The target is the PKD domain of human polycystin-1-like protein 1: VANRLTSPSSALVNASVAFECWINFGTDVAYLWDFGDGTVSLGSSSSSHVYSREGEFTVEVLAFNNVSASTLRQQLFIVCEP

The starting binder is a nanobody, numbered sequentially along its chain: QVQLVESGGGLVQPGGSLRLSCAASGFSIRDDSMIWVRQAPGKGPEWIAYISFNGGTFRDDSTKGRFTISRDNAKNTLYLQMTSLKPEDTALYYCARLTDEIIDFGYRGPGTQVTVSS

Predicted structure:
């Protein structure tokens, strides 16, 4: 099974967006999330984030342990409520 | 061919500063996330700074505020600015390009040596 990052393809401004990262090299893995809006944080394989403006964002997660690293990217669109 | 060539290391006294360079060829650094990793003699590798393709940065807590990662897209070059250097910063320093493939920190080629000693 390949490494993957999942998220919705779109969400509303100010809504919580869930992200999940699956990594096939698996023990003692830390995750650094760059949500594409200037926010970077250390977290777990699951993370959530709230975007305060509309737009297209590319999220990148760095998954790493003492001996290995990999990055994964996912795009999403944040839209205003109708 | 993708190449990364580190330079800028050397001998420096405690409290000193160095800027390391990582010249990239065969790809554009603006499109990729990059890291700096160091390895001291007899120790395993330790990542120390990360710059995402979005431009966000993160650095290891042990270097808090002393090391700054940056890049110059026009020169296709990644930098590590080190200040307030301490003897425990003595190590071989490498840069790496991050992809969705697994990168093994323990089997890097030559980097640039930084030695902090009076």
């Amino acid at each position: 099974v390949a490494n993957r990052l999942t998220s919705p393809s779109s969400a509303l401004v100010n809504a919580s967006v869930a992200f999940e990262c699956w990594i096939n090299f698996g023990t003692d893995v830390a995750y650094l999330w760059d949500f594409g809006d200037g926010t970077v944080s250390l977290g777990s394989s699951s993370s959530s984030h709230v975007y305060s403006r509309e737009g297209e964002f590319t999220v990148e997660v760095l998954a790493f342990n003492n001996v290995s690293a990999s990055t994964l990217r996912q795009q999403l669109f944040i839209v205003c409520e109708p | 061919q993708v190449q990364l060539v580190e330079s800028g290391g050397g001998l420096v006294q405690p409290g000193g500063s160095l800027r390391l360079s990582c010249a990239a060829s065969g790809f554009s650094i603006r499109d990729d996330s990059m890291i700096w990793v160091r390895q001291a003699p007899g120790k395993g590798p330790e990542w120390i700074a990360y710059i995402s393709f979005n431009g966000g940065t993160f650095r290891d807590d042990s270097t808090k505020g002393r090391f700054t990662i940056s890049r110059d897209n026009a020169k296709n070059t990644l930098y590590l600015q080190m200040t307030s250097l301490k003897p425990e910063d003595t190590a071989l320093y490498y840069c790496a390009r991050l992809t969705d493939e697994i990168i093994d920190f323990g089997y890097r080629g030559p980097g640039t040596q930084v030695t902090v000693s009076s």

All structures, and all gains, losses or ties in binding, are computed rather than measured.

Trial 1 makes p.Asp100Thr in the binder's CDR3, where the Asp100 backbone hydrogen-bonds to target Ser70. The predicted effect on binding is neutral, so the starting design stays the running best. Threonine keeps that bond, though neighboring Thr99 loses one to target Thr71. A main-chain contact probably depends little on which of these side chains is present.

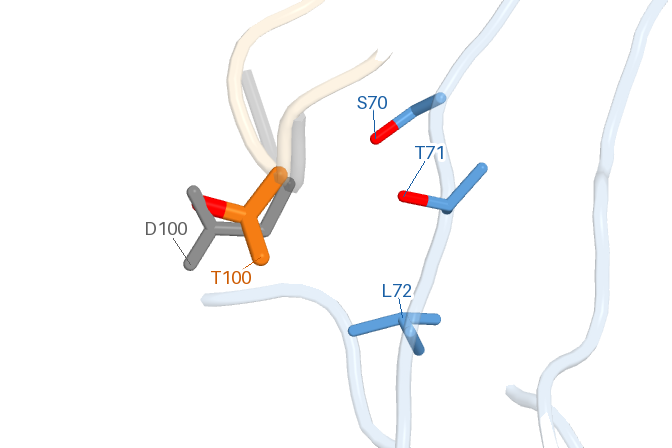
The p.Asp100Thr site, with the old side chain gray, the new one orange, and target Ser70, Thr71 and Leu72 blue. Throughout, dashed lines are the polar contacts of just the one model drawn; the text counts only contacts that most of the models share.

Trial 2 makes p.Asn54Gln in CDR2. Asn54 rests against target Asp34 and hydrogen-bonds to it and to the backbone of target Thr58. The prediction flags an affinity gain, and the mutation is carried forward. Gln54 keeps both bonds and now lies against Thr58. Its extra methylene may let the amide reach the same partners with less strain.

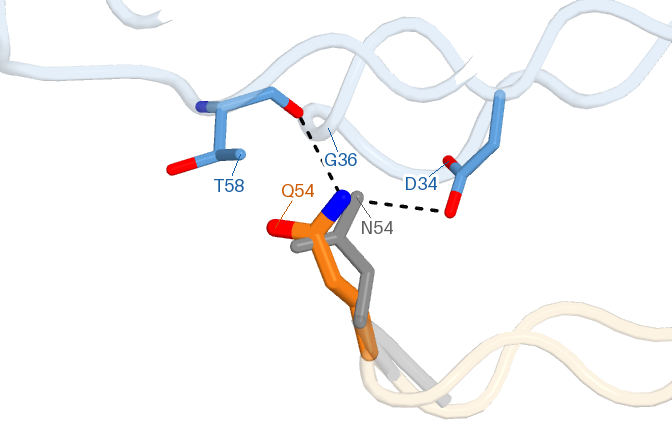
The p.Asn54Gln site beside target Asp34, Gly36 and Thr58.

Trial 3 makes p.Phe105Tyr in CDR3. Phe105 lies along target Val67, Ser68 and Ala69, pairing backbones with Val67. The tyrosine form is predicted to perform slightly better than the running best and replaces it. Tyr105 preserves those contacts and also reaches target Asn66. A hydroxyl plausibly suits this polar loop while the ring still covers the adjoining surface.

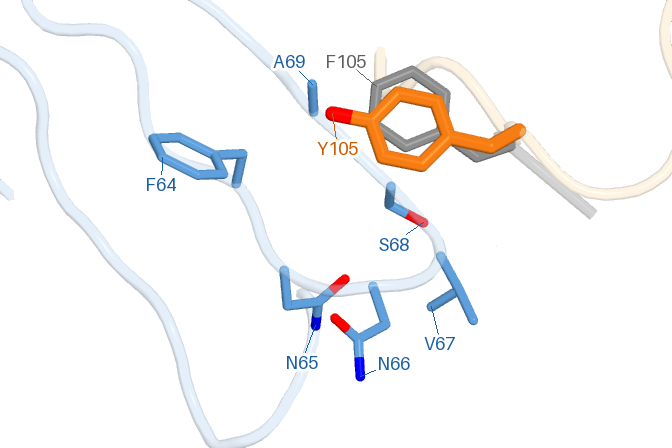
The p.Phe105Tyr site along target Phe64 through Ala69.

Trial 4 combines p.Thr57Ile/p.Phe58Tyr/p.Ile103Met/p.Asp104Asn. Binder Thr57 grazes target Val40, Phe58 covers target Leu32 and Leu42, Ile103 pairs backbones with target Ala69, and Asp104 skims target Val67 and Ser68. This binder is expected to bind much like the running best and is set aside. Tyr58 keeps Leu32 but loses Leu42, and the other replacements behave as before. Binder Gln54 settles against target Asp34, and Tyr105 gains a bond to the backbone of target Asn65. These changes may be individually minor or may cancel.

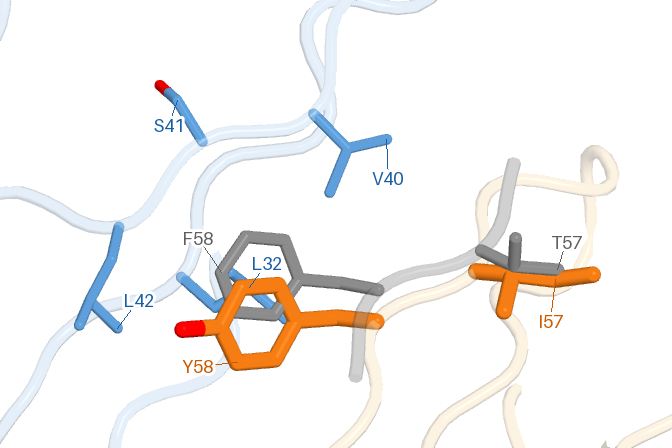
The p.Thr57Ile/p.Phe58Tyr sites near target Leu32, Val40 and Leu42.

Trial 5 makes p.Phe58Ser, replacing the CDR2 ring that meets target Leu32 and Leu42. With serine, the modelled binder holds the target less firmly, so Phe58 stays. Ser58 reaches only Leu32, while binder Trp47 loses target Phe64 and Thr99 loses its bond to target Ser70. A small polar side chain probably covers this hydrophobic patch poorly.

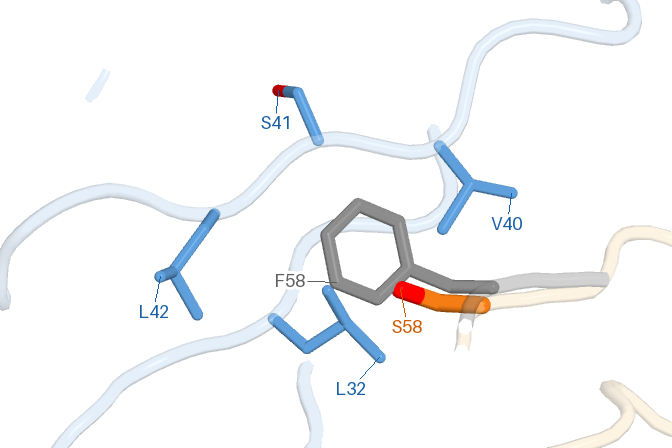
The p.Phe58Ser site near target Leu32, Val40 and Leu42.

Trial 6 makes p.Asp104Asn alone, at a CDR3 position that only brushes target Val67 and Ser68. The variant is predicted to associate about as readily as the running best and is not kept. Asn104 remains peripheral, although binder Ile103 gains contact with target Ala69 and Tyr105 bonds to the backbone of target Asn65. The charge at position 104 seems to matter little.

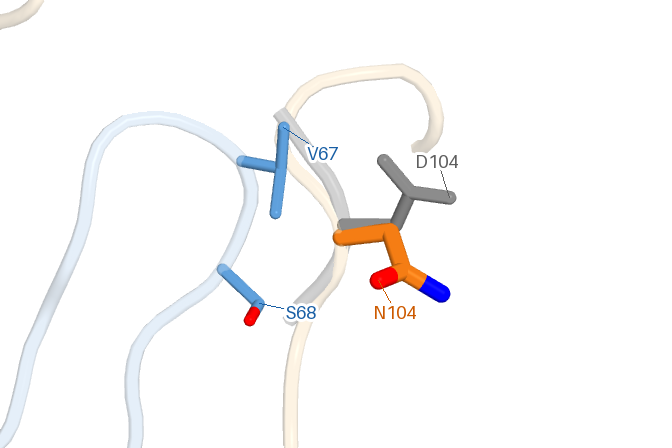
The p.Asp104Asn site beside target Val67 and Ser68.

Trial 7 combines p.Phe58Tyr/p.Leu98Val/p.Ile102Pro/p.Tyr105Phe. Binder Phe58 touches target Leu32 and Leu42, Leu98 meets target Leu62 and Thr71, Ile102 sits against target Phe25, and Tyr105 spans target Asn66 through Ala69. The computed effect is slightly unfavorable, and the set is dropped. Val98 trades Leu62 for target Ala69 and Ser70, Pro102 adds Ser70, and both aromatics keep their partners. Binder Trp47 loses target Phe64, and Thr99 loses a bond to Thr71. Undoing trial 3 could explain the dip, but no mutation is isolated.

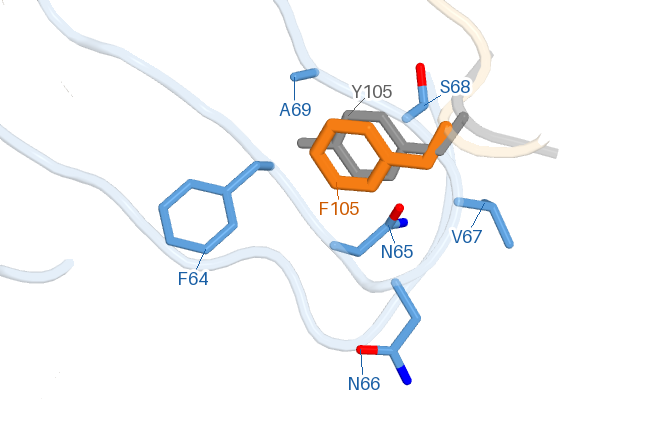
The p.Tyr105Phe site along target Phe64 through Ala69.

Trial 8 makes p.Tyr50Asp in CDR2. Tyr50 lies across target Leu32 and Leu62 and hydrogen-bonds to target Glu60. The prediction flags a large affinity loss, so Tyr50 stays. No reliable bound arrangement emerges, leaving the new contacts unknown. Aspartate likely both uncovers the leucines and brings a negative charge near acidic Glu60.

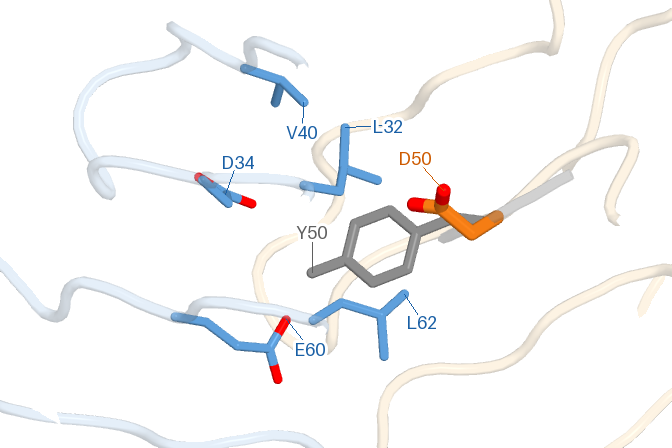
The p.Tyr50Asp site among target Leu32, Asp34, Glu60 and Leu62.

Trial 9 combines p.Gln54Asn/p.Phe58Tyr/p.Asp104Asn/p.Tyr105Phe. Binder Gln54 bonds to target Asp34 and Thr58, Phe58 covers target Leu32 and Leu42, and Tyr105 follows target Asn66 through Ala69, a stretch Asp104 only skims. This form is predicted to perform worse than the running best and is discarded. Asn54 touches Asp34 without hydrogen-bonding to it, Tyr58 exchanges Leu42 for target Val40, and the other contacts persist. Reversing both earlier gains is the likeliest cause.

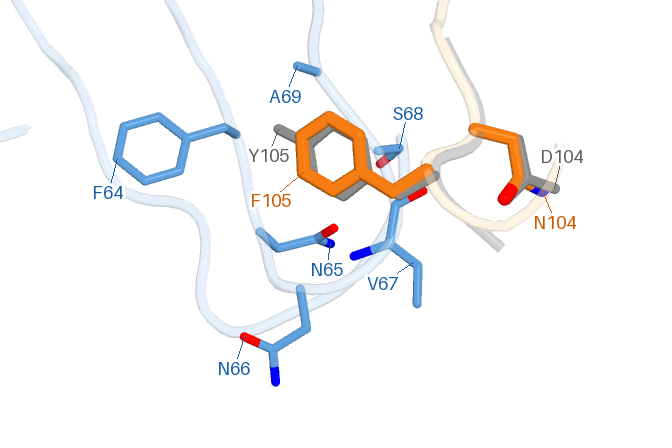
The p.Asp104Asn/p.Tyr105Phe sites along target Phe64 through Ala69.

Trial 10 combines p.Ser28Thr/p.Gln54Asn/p.Asp104Asn/p.Tyr105Phe. Ser28 in CDR1 has no lasting target contact, while Gln54 again bridges target Asp34 and Thr58, and Asp104 and Tyr105 sit by target Val67 and Ser68. This binder is expected to bind more loosely and is not kept. Thr28 stays uninvolved, Asn54 retains both bonds, Phe105 keeps its partners, and Asn104 gains a bond to Ser68. The contacts do not explain the loss, though the reversions shared with trial 9 are plausible causes.

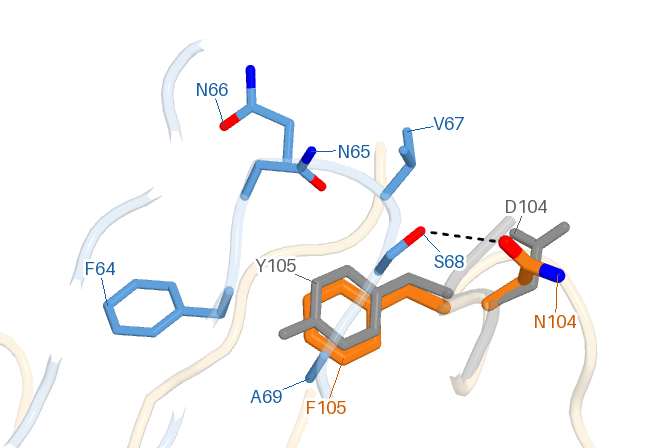
The p.Asp104Asn/p.Tyr105Phe sites beside target Asn65, Asn66, Val67 and Ser68.

Trial 11 makes p.Gln54His, replacing the amide that bonds to target Asp34 and the Thr58 backbone. With histidine, the modelled binder holds the target far less firmly, so Gln54 stays. His54 loses both bonds and rests on target Gly36. Binder Tyr50 shifts from target Leu62 to Asp34, Asp31 loses target Arg73, and Trp47 loses target Phe64. The rigid ring probably cannot reproduce the bridge either amide can make, unsettling the wider interface.

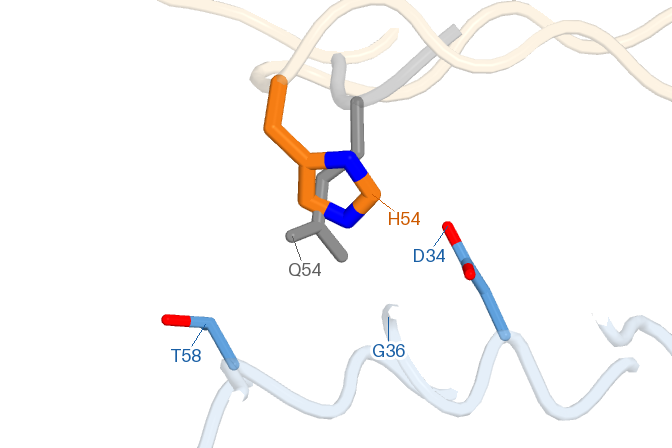
The p.Gln54His site beside target Asp34, Gly36 and Thr58.

Trial 12 combines p.Ser33Asn/p.Ser52Asn/p.Phe53Ser/p.Thr99Tyr. Binder Ser33 and Ser52 hydrogen-bond to target Glu60 and Asp34, respectively. Phe53 covers target Thr58, Glu60 and Arg73, and the Thr99 backbone bonds to target Ser70 and Thr71. The variant is predicted to associate far less readily than the running best and is dropped. It cannot be placed on the target with confidence. Crowding at the small residues and removal of the Phe53 ring could each contribute, but their effects cannot be separated.

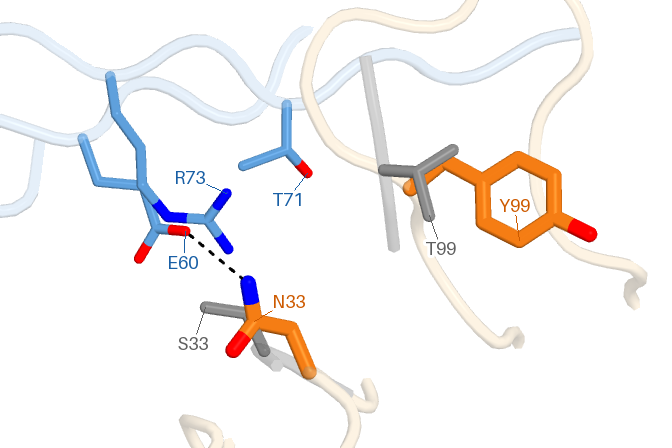
The p.Ser33Asn/p.Thr99Tyr sites near target Glu60, Thr71 and Arg73.

Trial 13 makes p.Ile102Thr in CDR3, where isoleucine leans on target Phe25. The computed effect is unfavorable, so Ile102 stays. Thr102 still touches Phe25 and adds hydrogen bonds to target Asn3 and Asn24, but binder Gln54 loses its bond to target Asp34 and Thr99 loses one to target Thr71. The new bonds must compete with water and may not repay these losses or the smaller nonpolar surface.

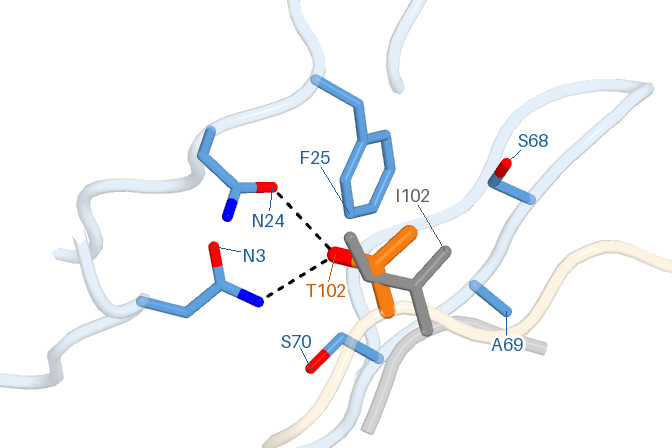
The p.Ile102Thr site near target Asn3, Asn24 and Phe25.

Trial 14 combines p.Phe58Tyr/p.Leu98Val/p.Ile103Met/p.Asp104Asn. Binder Phe58 meets target Leu32 and Leu42, Leu98 touches target Leu62 and Thr71, Ile103 pairs with target Ala69, and Asp104 grazes target Val67 and Ser68. The prediction flags a slight affinity gain, and the set is adopted. Tyr58 now meets target Leu32 and Val40, Val98 lies along target Ala69 through Thr71 with a backbone bond to Thr71, and positions 103 and 104 behave as before. Binder Trp47 picks up Leu62, Gln54 settles against target Asp34, and Tyr105 bonds to the backbone of target Asn65. Comparison with trial 4 suggests that valine helps, perhaps by fitting the strand more closely, but that trial also changes position 57, and valine appears in the slight loss of trial 7.

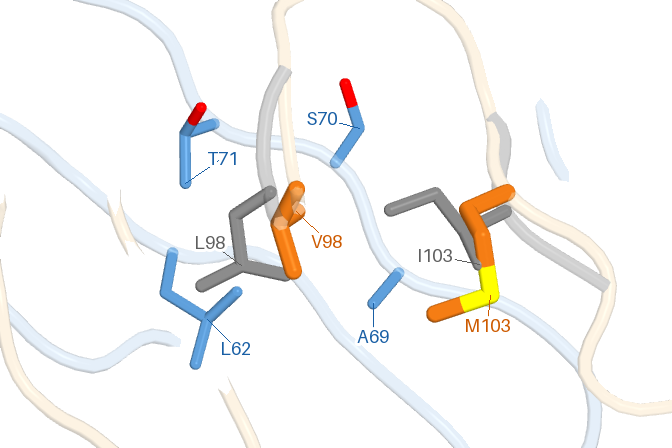
The p.Leu98Val/p.Ile103Met sites near target Leu62, Ala69, Ser70 and Thr71.

The overall best design carries p.Asn54Gln/p.Phe58Tyr/p.Leu98Val/p.Ile103Met/p.Asp104Asn/p.Phe105Tyr. It is predicted to bind far better than the start, with moderate confidence in its modelled interface.

Its sequence is: QVQLVESGGGLVQPGGSLRLSCAASGFSIRDDSMIWVRQAPGKGPEWIAYISFQGGTYRDDSTKGRFTISRDNAKNTLYLQMTSLKPEDTALYYCARVTDEIMNYGYRGPGTQVTVSS

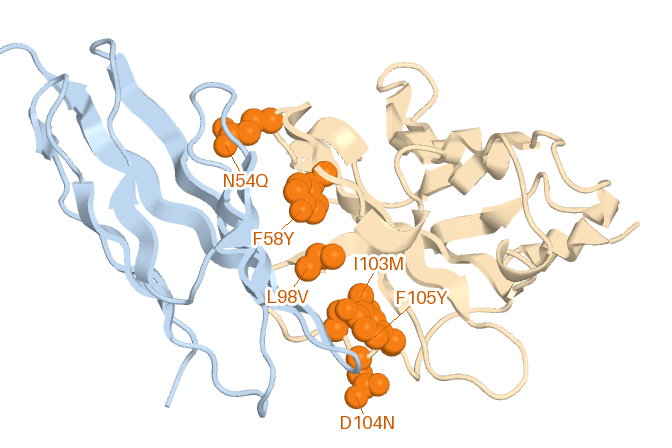
The final complex, with the target pale blue, the binder pale orange, and side chains that differ from the start as orange spheres.

The predictions favor a binder that covers target Leu32, Leu62 and Phe64 with aromatics: Trp47, Tyr50, and phenylalanine or tyrosine at 58. Beside that patch, they prefer glutamine at binder position 54 to bridge target Asp34 and the Thr58 backbone. Binder Ser33, Ser52, Phe53 and Thr99 are worth preserving, although they are tested only as a group.

CDR3 follows target Val67 through Thr71 largely by backbone bonds, which may explain the tolerance for the mutations tried at binder positions 100, 103 and 104. Tyrosine is slightly favored at 105, valine suits 98 in the final combination, and position 102 appears to prefer a nonpolar side chain against target Phe25. The predictions argue against aspartate at 50, histidine at 54, serine at 58 and threonine at 102, even though that threonine adds hydrogen bonds.